How does an antibody hold a water-exposed patch of valines and tryptophans while also accommodating the lysines and arginine at its rim? That is the problem posed by this site on a putative cystatin-like protein from Aedes albopictus.

Target sequence: MDGAPEPVRVGGVNPMENLETEHHDFIKAALEQSKTHAGRKYKIVRATQQVVAGSLHTFYIVFEDDETQQEYKITAWSRPWLQDKGEGLKLTFDKHEKK

Starting antibody Fv: VH: QVQLVQSGAEVKKPGSSVKVSCKASGYNLSEELLHWVRQAPGQGLEWIGYIFSKFDDIEYNQKFKDKATITADESTNTAYMELSSLRSEDTAVYYCARQENFGMYWGQGTLVTVSS VL: DIQMTQSPSTLSASVGDRVTITCSASSSLNYLHWYQQKPGKAPKLLIYTNDKLASGVPARFSGSGSGTEFTLTISSLQPDDFATYYCHQNFYPPLTFGQGTKVEVK

Backbone model:
Amino acid sequence: MDGAPEPVRVGGVNPMENLETEHHDFIKAALEQSKTHAGRKYKIVRATQQVVAGSLHTFYIVFEDDETQQEYKITAWSRPWLQDKGEGLKLTFDKHEKK
Amino acid sequence: QVQLVQSGAEVKKPGSSVKVSCKASGYNLSEELLHWVRQAPGQGLEWIGYIFSKFDDIEYNQKFKDKATITADESTNTAYMELSSLRSEDTAVYYCARQENFGMYWGQGTLVTVSS
Amino acid sequence: DIQMTQSPSTLSASVGDRVTITCSASSSLNYLHWYQQKPGKAPKLLIYTNDKLASGVPARFSGSGSGTEFTLTISSLQPDDFATYYCHQNFYPPLTFGQGTKVEVK
């Protein structure tokens, strides 16, 4: 069975690279909003996505310079049609307490 | 186990209001969008709106913006939808629904009947 | 608003038939889903994201299509499959459903 996705109507840009770049753009924007973590190097531990009135991404990250490997949870809600109104991306950034 | 359990059926007179509840268990209601959808007898599905408590964001289908008020109580993990100025055309089954990944988990539905 | 039109609105079929239902959207969609609904019950997800089978759904169900044209196929209709089927898009508010296709006993 052919499982390869087909490009719908976009040419010239690698869909896999666009998805990875978008994920990092969301995370960087959340860190900028936090102010204290702007520009820190991080690793994505896990991520989820929902398609719900736009896209909702959840990232769990750790900072590479943190020996405790504390997990942080980032939520990014992207509604691209609202970008011109400055409401195209809503973000949260929280310490994640594992149990 | 994720569940959405809705309040029981209601019979209402024209001009009155009704408040339907949707209690979530197995997840934190505030962390995900919760939708309301209606289905009139013998008819298709109509999206009413959503609430996303995490971002204090509520959006209504324009058709229902003067009819429905969606709220949530995070302390009881329960969403509500109030319908005002009821008319016979508001007779329908009302569903709450939670989106997980690309599919929805639906409550059992609440029949609201509006008759004299 | 993205409108979706299903065809046919009603379909009479017998057990064992191959059933095909189409959904046409007024604008291109990346995410089209199919739901099954039986009387008195909430809709149940069958196919998500055009062609992916939901957990627990029998393999006789399949989805295909992209852009504005989508198809749900039941390869060999079973007694449990007499129901109403809806296509759904959930990316652009207002979220919309097709008008439904009722599959009934011939």
């Amino acid at each position: 069975m052919d499982g390869a996705p087909e490009p719908v109507r976009v040419g010239g840009v690698n869909p896999m690279e666009n998805l990875e770049t978008e994920h990092h753009d969301f995370i960087k924007a959340a860190l900028e909003q936090s102010k204290t973590h702007a520009g820190r190097k991080y690793k994505i531990v896990r991520a989820t996505q929902q398609v719900v009135a736009g896209s909702l991404h959840t990232f769990y990250i750790v900072f590479e310079d943190d020996e405790t490997q504390q997990e942080y949870k980032i939520t990014a809600w992207s509604r691209p049609w609202l970008q011109d109104k400055g409401e195209g991306l809503k973000l949260t950034f929280d310490k994640h307490e594992k149990k | 186990q994720v569940q959405l359990v809705q309040s029981g059926a209601e019979v209402k007179k024209p001009g009155s209001s009704v408040k339907v509840s949707c209690k979530a268990s197995g997840y934190n209601l505030s962390e995900e969008l919760l939708h309301w959808v209606r289905q009139a007898p013998g008819q298709g599905l109509e999206w009413i709106g959503y609430i996303f408590s995490k971002f204090d964001d509520i959006e209504y289908n324009q058709k229902f913006k003067d009819k429905a008020t969606i709220t949530a109580d995070e302390s009881t993990n329960t969403a509500y939808m109030e319908l005002s100025s009821l008319r016979s055309e508001d007779t329908a089954v009302y569903y709450c629904a939670r989106q997980e990944n690309f599919g929805m988990y639906w409550g059992q539905g609440t029949l609201v009947t509006v008759s004299s | 608003d993205i409108q979706m039109t299903q065809s046919p609105s009603t379909l009479s079929a017998s057990v064992g038939d191959r059933v095909t239902i189409t959904c046409s959207a007024s604008s291109s969609l990346n995410y089209l889903h199919w739901y099954q609904q039986k009387p008195g019950k909430a809709p149940k997800l069958l196919i998500y994201t055009n062609d992916k089978l939901a957990s627990g759904v029998p393999a006789r169900f399949s989805g295909s299509g992209s852009g504005t044209e989508f198809t749900l196929t039941i390869s060999s209709l079973q007694p449990d499959d007499f129901a109403t089927y809806y296509c759904h898009q959930n990316f652009y508010p207002p979220l919309t459903f097709g008008q439904g296709t009722k599959v009934e006993v011939k």

All structures and binding outcomes here are computed, and none has been tested by experiment. Numbering is sequential along each chain, not by an antibody scheme. Binder residues carry the label VH or VL, and unlabelled residues belong to the target.

At the start, both chains meet the target segment from V51 to G54. The second VH binding loop, CDR-H2, lies over W77 and its neighbours, while the third VL loop, CDR-L3, reaches W81.

## Trial 1: VH D57

Q: Is D to A at VH position 57 predicted to improve on the starting design?

A: No, the two are roughly equal. The aspartate rests against W77 and forms salt bridges with R79 and K90. Alanine keeps only the W77 contact, and VH L33 loses touch with that ring. The bridges seem dispensable in this setting, and the starting design stays.

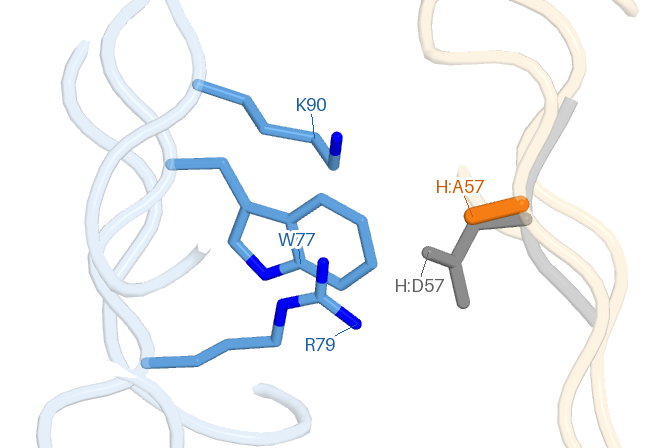
D to A at VH position 57, with the old side chain gray, the new one orange, and target W77, R79 and K90 blue. Each close-up shows one of several predicted models, with close polar atoms joined by dashes; the text goes by what most predictions agree on, which may be fewer bonds.

## Trial 2: VL Y31, N90 and P93

Q: Would three VL substitutions, Y to S at position 31, N to W at position 90 and P to G at position 93, strengthen the grip?

A: No, predicted binding stays about where it was. Serine gives up the tyrosine's contact with V51, tryptophan loses the asparagine's hydrogen bonds to V51 and A53, and glycine only grazes W81. The binder shifts and gains contacts through VH, including a salt bridge from VH E59 to R79, which may compensate.

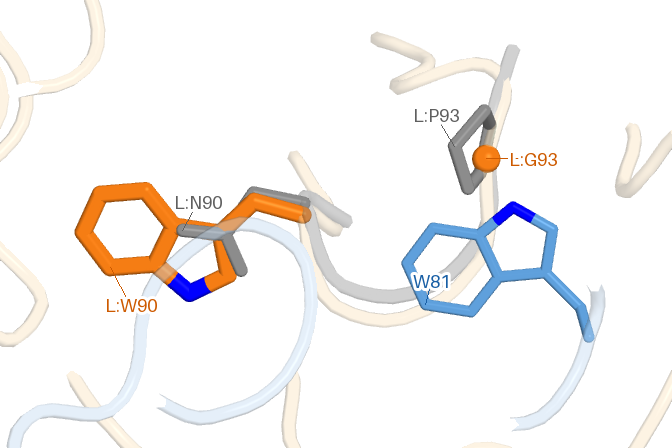
N to W at VL position 90 and P to G at VL position 93 near target W81, with the old binder laid onto the new pose.

## Trial 3: VL L95

Q: Any binding benefit from L to M at VL position 95?

A: No predicted benefit, and no harm. Leucine scarcely reaches A53, whereas methionine settles against it. In the shifted pose VH N101 meets V13 while VH L33 leaves W77, apparently an even trade.

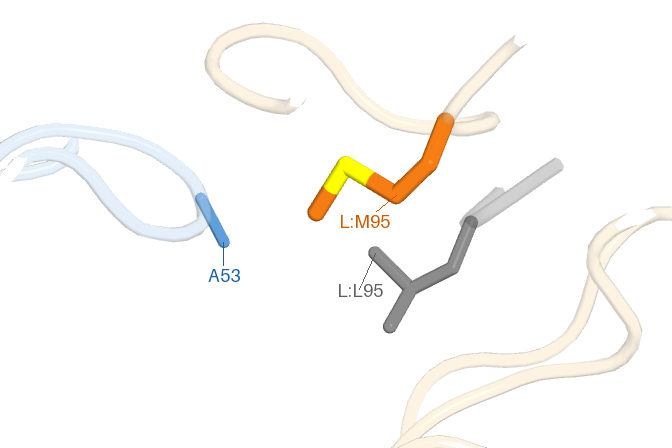
L to M at VL position 95, beside target A53.

## Trial 4: VH F55 and N101, VL F91

Q: Do F to W at VH position 55, N to L at VH position 101 and F to S at VL position 91 improve on the best design so far?

A: No, they are a predicted step backward. Tryptophan covers the same residues as VH F55, and leucine finds T48. Serine keeps the backbone bond to G54 but loses the ring's packing against V51, G54 and W81. The pose shifts, breaking hydrogen bonds to R79 and V51. No one substitution can be assigned the blame.

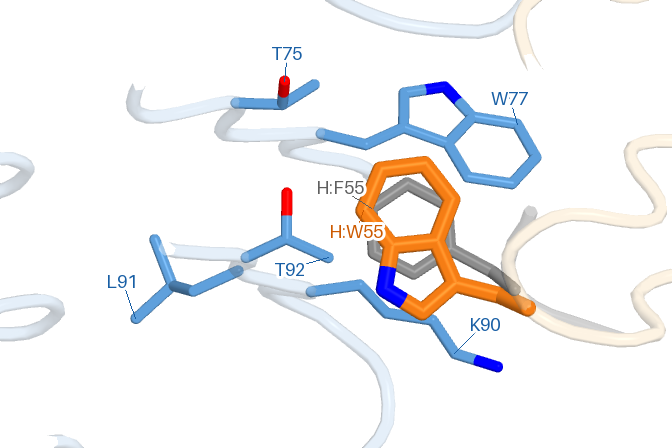
F to W at VH position 55, among target T75, W77, K90, L91 and T92.

## Trial 5: VL N90

Q: Would N to F at VL position 90 tighten the hold on the target?

A: Yes, it strengthens predicted binding. Asparagine touches V51 and hydrogen-bonds to the backbone of V51 and A53. Phenylalanine gives up those bonds but lies against both V51 and V52, and in the shifted pose VH N101 gains a backbone hydrogen bond to Q50. Burying two valines plausibly outweighs the lost polar contacts. This substitution is carried forward.

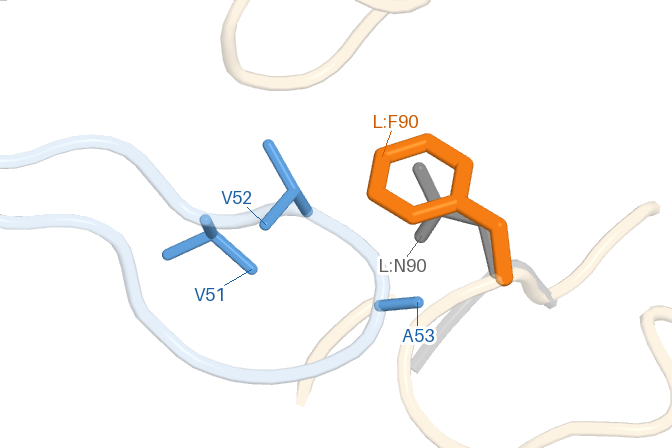
N to F at VL position 90 beside target V51, V52 and A53, with the old binder laid onto the new pose.

## Trial 6: VH F102

Q: Is anything gained from F to L at VH position 102?

A: Yes, a predicted benefit. In the best design so far this CDR-H3 phenylalanine leans on V51, while leucine makes no lasting contact with the target. The contacts do not explain the gain. The leucine is kept.

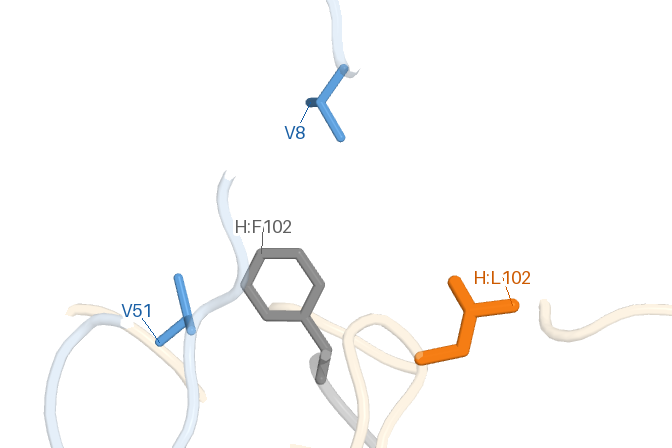
F to L at VH position 102, with target V8 and V51.

## Trial 7: VL F91

Q: Is F to Y at VL position 91 a predicted improvement?

A: No, it comes out roughly equal. Both rings contact V51, G54 and W81, and the backbone bond to G54 survives, so the hydroxyl seems to add little. A salt bridge that VH K54 has by now formed with D94 disappears without evident cost.

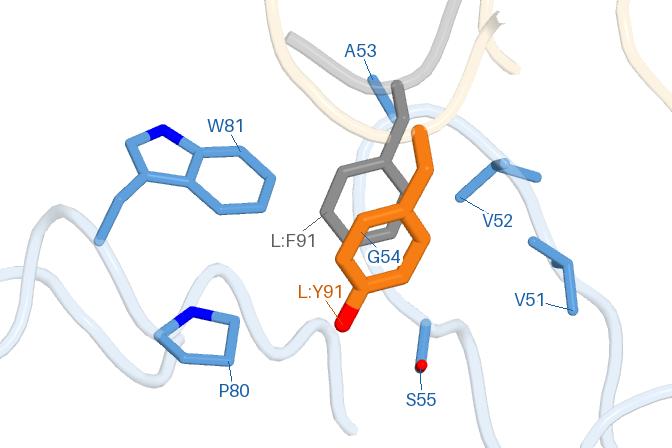
F to Y at VL position 91, with target V51 through S55, P80 and W81.

## Trial 8: VH F52

Q: Would F to W at VH position 52 strengthen the grip?

A: No, it greatly weakens predicted binding. Tryptophan retains the phenylalanine's contacts with L56 and W77 and adds V52. However, VH F55 leaves T75, and the salt bridges from VH E31 to K73 and VH K54 to D94 break. The larger ring may be displacing its neighbours.

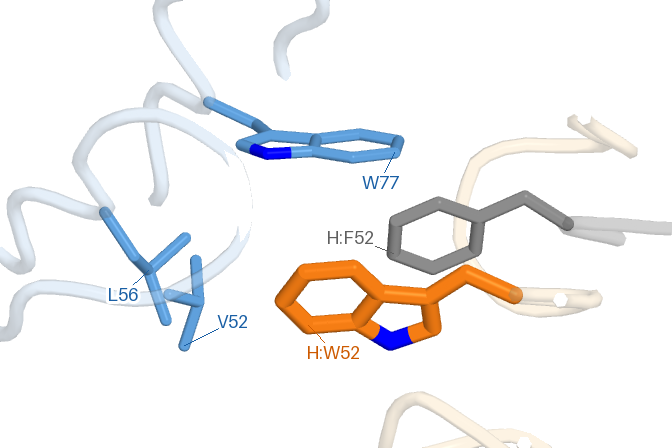
F to W at VH position 52, with target V52, L56 and W77.

## Trial 9: VH L33 and F55, VL F90

Q: Any benefit from combining L to I at VH position 33, F to H at VH position 55 and F to L at VL position 90?

A: None, the combination is a large predicted liability. Beforehand, VH L33 touches V52, VL F90 covers V51 and V52, and VH F55 spans T75, W77, K90, L91 and T92. The variant cannot be placed reliably on the target, so its contacts are unknown. Disturbing three hydrophobic contacts together may be too much.

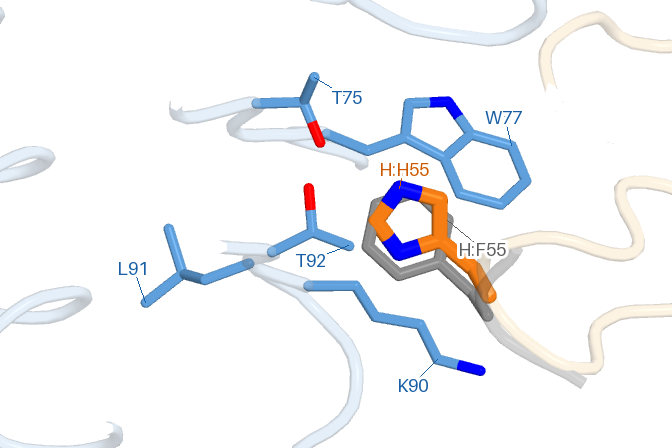
F to H at VH position 55, with target T75, W77, K90, L91 and T92.

## Trial 10: VH D57 again

Q: Does D to A at VH position 57 improve on the best design so far, which now carries VL F90 and VH L102?

A: No, it is a large predicted step backward. Alanine again keeps W77 and forfeits the bridges to R79 and K90. This time VH E59 gains a hydrogen bond to W81, but VH K54 loses D94, VH N101 its bond to Q50, and VL P93 its contact with A53. Set beside trial 1, this suggests that a salt bridge's worth depends on the surrounding interface.

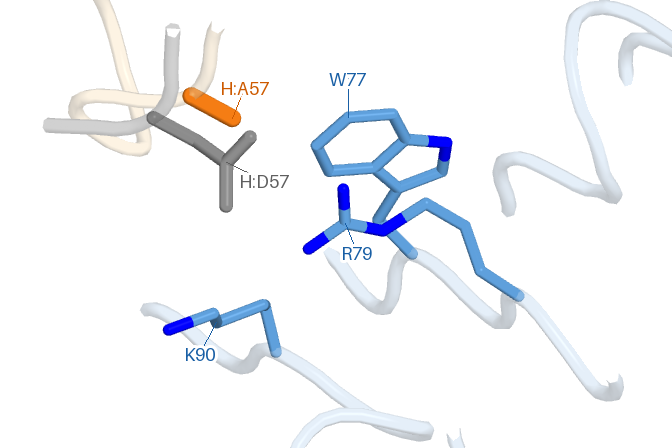
D to A at VH position 57, with target W77, R79 and K90.

## Trial 11: VH E32

Q: Would E to H at VH position 32 give a firmer hold?

A: Yes, modelled binding strengthens. Glutamate has no stable target contact, and histidine merely brushes Q50. Elsewhere VH E59 gains a salt bridge with R79, so the benefit may be indirect. The histidine is carried forward.

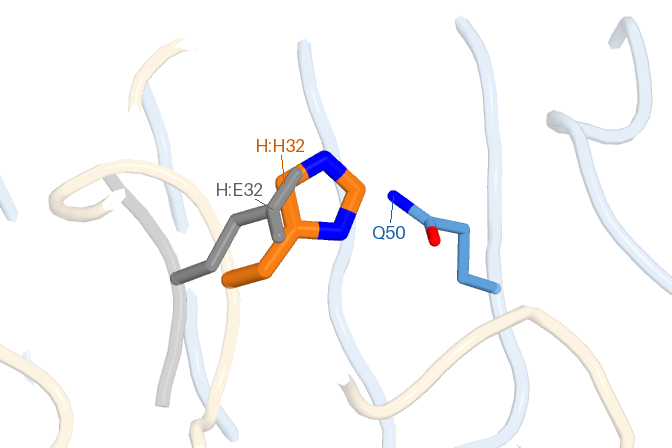
E to H at VH position 32, near target Q50.

## Trial 12: VH E31 and F52, VL Y31

Q: Any gain from E to D at VH position 31, F to Y at VH position 52 and Y to L at VL position 31?

A: None, predicted binding is far worse. The shorter aspartate loses the salt bridge to K73, although tyrosine still meets L56 and W77, and leucine still meets V51. VL F90 also slips off V52, and VH K54 parts from D94. Lost reach or a poorly accommodated hydroxyl could contribute, but this trial cannot separate the causes.

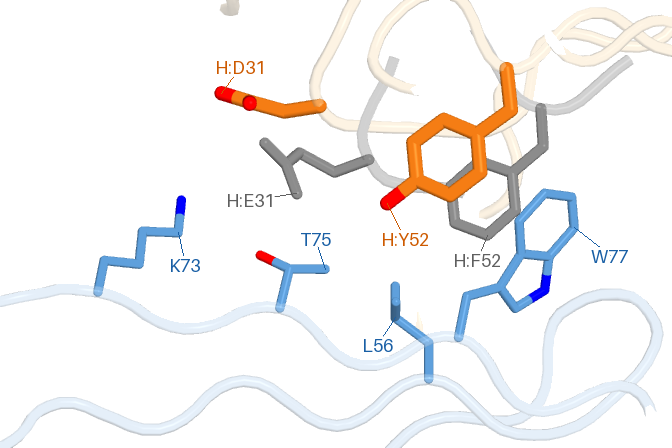
F to Y at VH position 52 and E to D at VH position 31, with target L56, K73, T75 and W77.

## Trial 13: VH E59

Q: Is E to D at VH position 59 expected to be an improvement?

A: No, the result is roughly equal. Aspartate, one carbon shorter, loses the bridge to R79 and finds no other steady partner. That bridge therefore looks optional, which casts doubt on it as the explanation for trial 11.

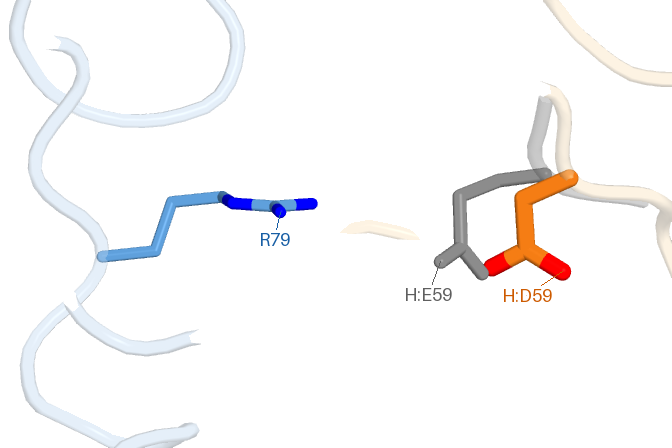
E to D at VH position 59, near target R79.

## Trial 14: VL F90

Q: Would F to R at VL position 90 strengthen the grip?

A: No, it weakens the predicted grip. Arginine touches V51 and restores the hydrogen bonds that asparagine made, but the pose shifts and both this position and VH Q99 lose V52. As in trial 5, covering both valines appears more valuable than bonding to the nearby backbone.

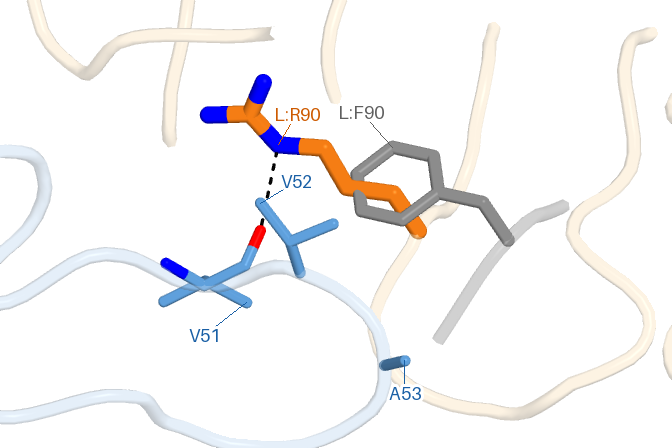
F to R at VL position 90, with target V51, V52 and A53.

## Trial 15: VH F52

Q: Any binding benefit from F to V at VH position 52?

A: None, it is a severe predicted liability. Valine keeps W77 but no longer reaches L56. VH F55 picks up L56, while VH E59 loses R79 and VH N101 its packing against Q50. With tryptophan also faring badly, this position seems to need a closely matched size and shape.

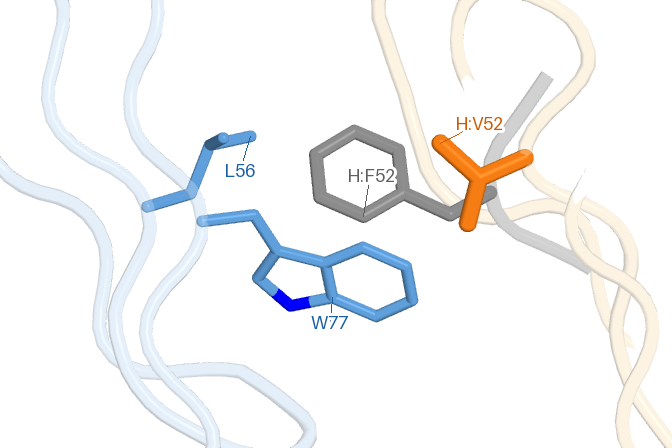
F to V at VH position 52, with target L56 and W77.

## Trial 16: VL P93

Q: Does P to M at VL position 93 improve on the best design so far?

A: No, they are predicted to be about level. Methionine contacts A53 and W81 just as proline does. Gains elsewhere, such as VH L33 against A53, may offset losses that include the K73 salt bridge and the hydrogen bond from VH Y50 to R79.

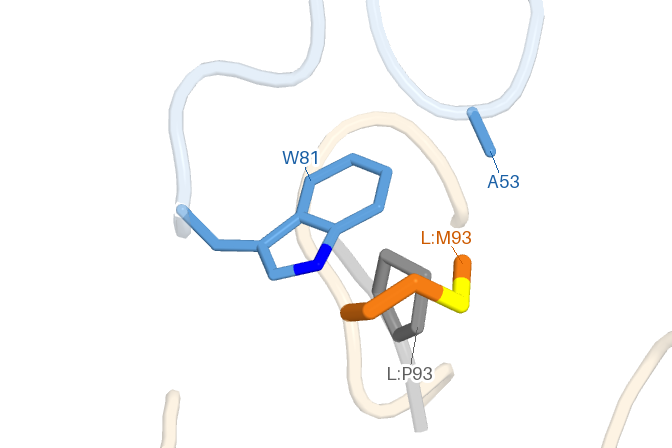
P to M at VL position 93, with target A53 and W81.

## Trial 17: VH K54 and E100, VL P93

Q: Would K to L at VH position 54, E to D at VH position 100 and P to A at VL position 93 tighten the hold?

A: Yes, predicted binding strengthens. Leucine keeps the contacts with T75 and T92, giving up the D94 bridge but removing a positive charge near K73. Aspartate, like glutamate, only skims Q50 to V52, and alanine keeps W81 while releasing A53. As the pose shifts, VH L33, VH Y50 and VH Q99 engage A53, though VH E31 loses K73 and VL F91 loses W81. Reduced repulsion and repacking are both plausible causes, and neither is isolated. All three substitutions are kept.

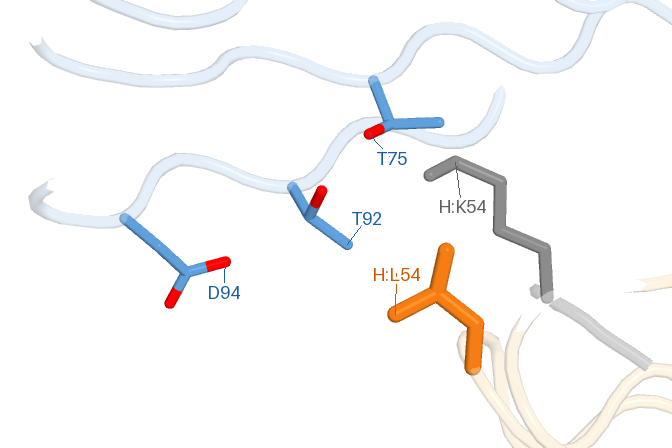
K to L at VH position 54, with target T75, T92 and D94.

## Trial 18: VH G103

Q: Is anything gained from G to S at VH position 103?

A: Neither benefit nor harm is predicted. Glycine has no regular target contact, and serine lightly touches V10 and G11. Neighbouring VH residues gain contacts with R9 and G11, but VH Y50 leaves A53 and VL Y92 leaves W81. These changes seem to cancel, and glycine stays.

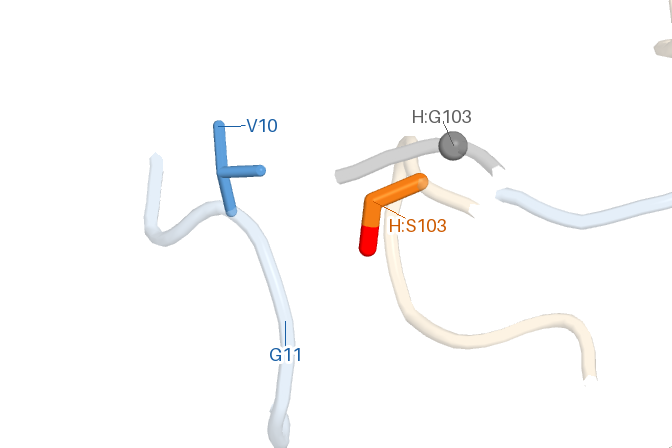
G to S at VH position 103 near target V10 and G11, with the old binder laid onto the new pose.

## The resulting design

The best design overall comes from trial 17: VH: QVQLVQSGAEVKKPGSSVKVSCKASGYNLSEHLLHWVRQAPGQGLEWIGYIFSLFDDIEYNQKFKDKATITADESTNTAYMELSSLRSEDTAVYYCARQDNLGMYWGQGTLVTVSS VL: DIQMTQSPSTLSASVGDRVTITCSASSSLNYLHWYQQKPGKAPKLLIYTNDKLASGVPARFSGSGSGTEFTLTISSLQPDDFATYYCHQFFYAPLTFGQGTKVEVK

It carries VH H32, VH L54, VH D100, VH L102, VL F90 and VL A93. It is predicted to bind far better than the start, and its interface is modelled with confidence.

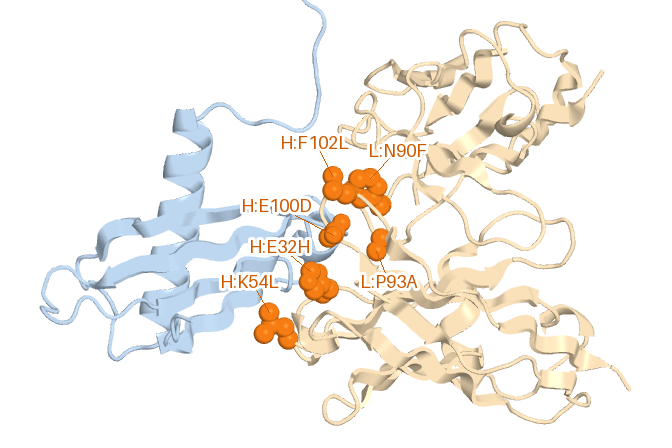
The final complex, with the target pale blue, the binder pale orange, and side chains that differ from the start as orange spheres.

What does this target want from a binder? The predictions favor well-fitted rings on two hydrophobic patches. On the first, phenylalanine at VL position 90 covers V51 and V52 and outperforms asparagine or arginine, while VL position 91 accepts phenylalanine or tyrosine. On the second, phenylalanine at VH position 52 fits against L56 and W77. VH Y50 and VH F55 also contact W77, and VH L33 links the patches, though none of these three is tested alone.

At the charged rim, the predictions favor aspartate at VH position 57, facing R79 and K90, once VL F90 and VH L102 are present. Leucine at VH position 54 may suit the neighbourhood of K73, but its support comes from a combined trial. VH H32 and VH L102 each improve predicted binding with little direct contact, whereas VH positions 59 and 103 and VL positions 93 and 95 tolerate the single substitutions tried. The changes the predictions argue against are enlarging or shrinking VH F52, stripping the charge from VH D57, and trading coverage of the two valines for hydrogen bonds.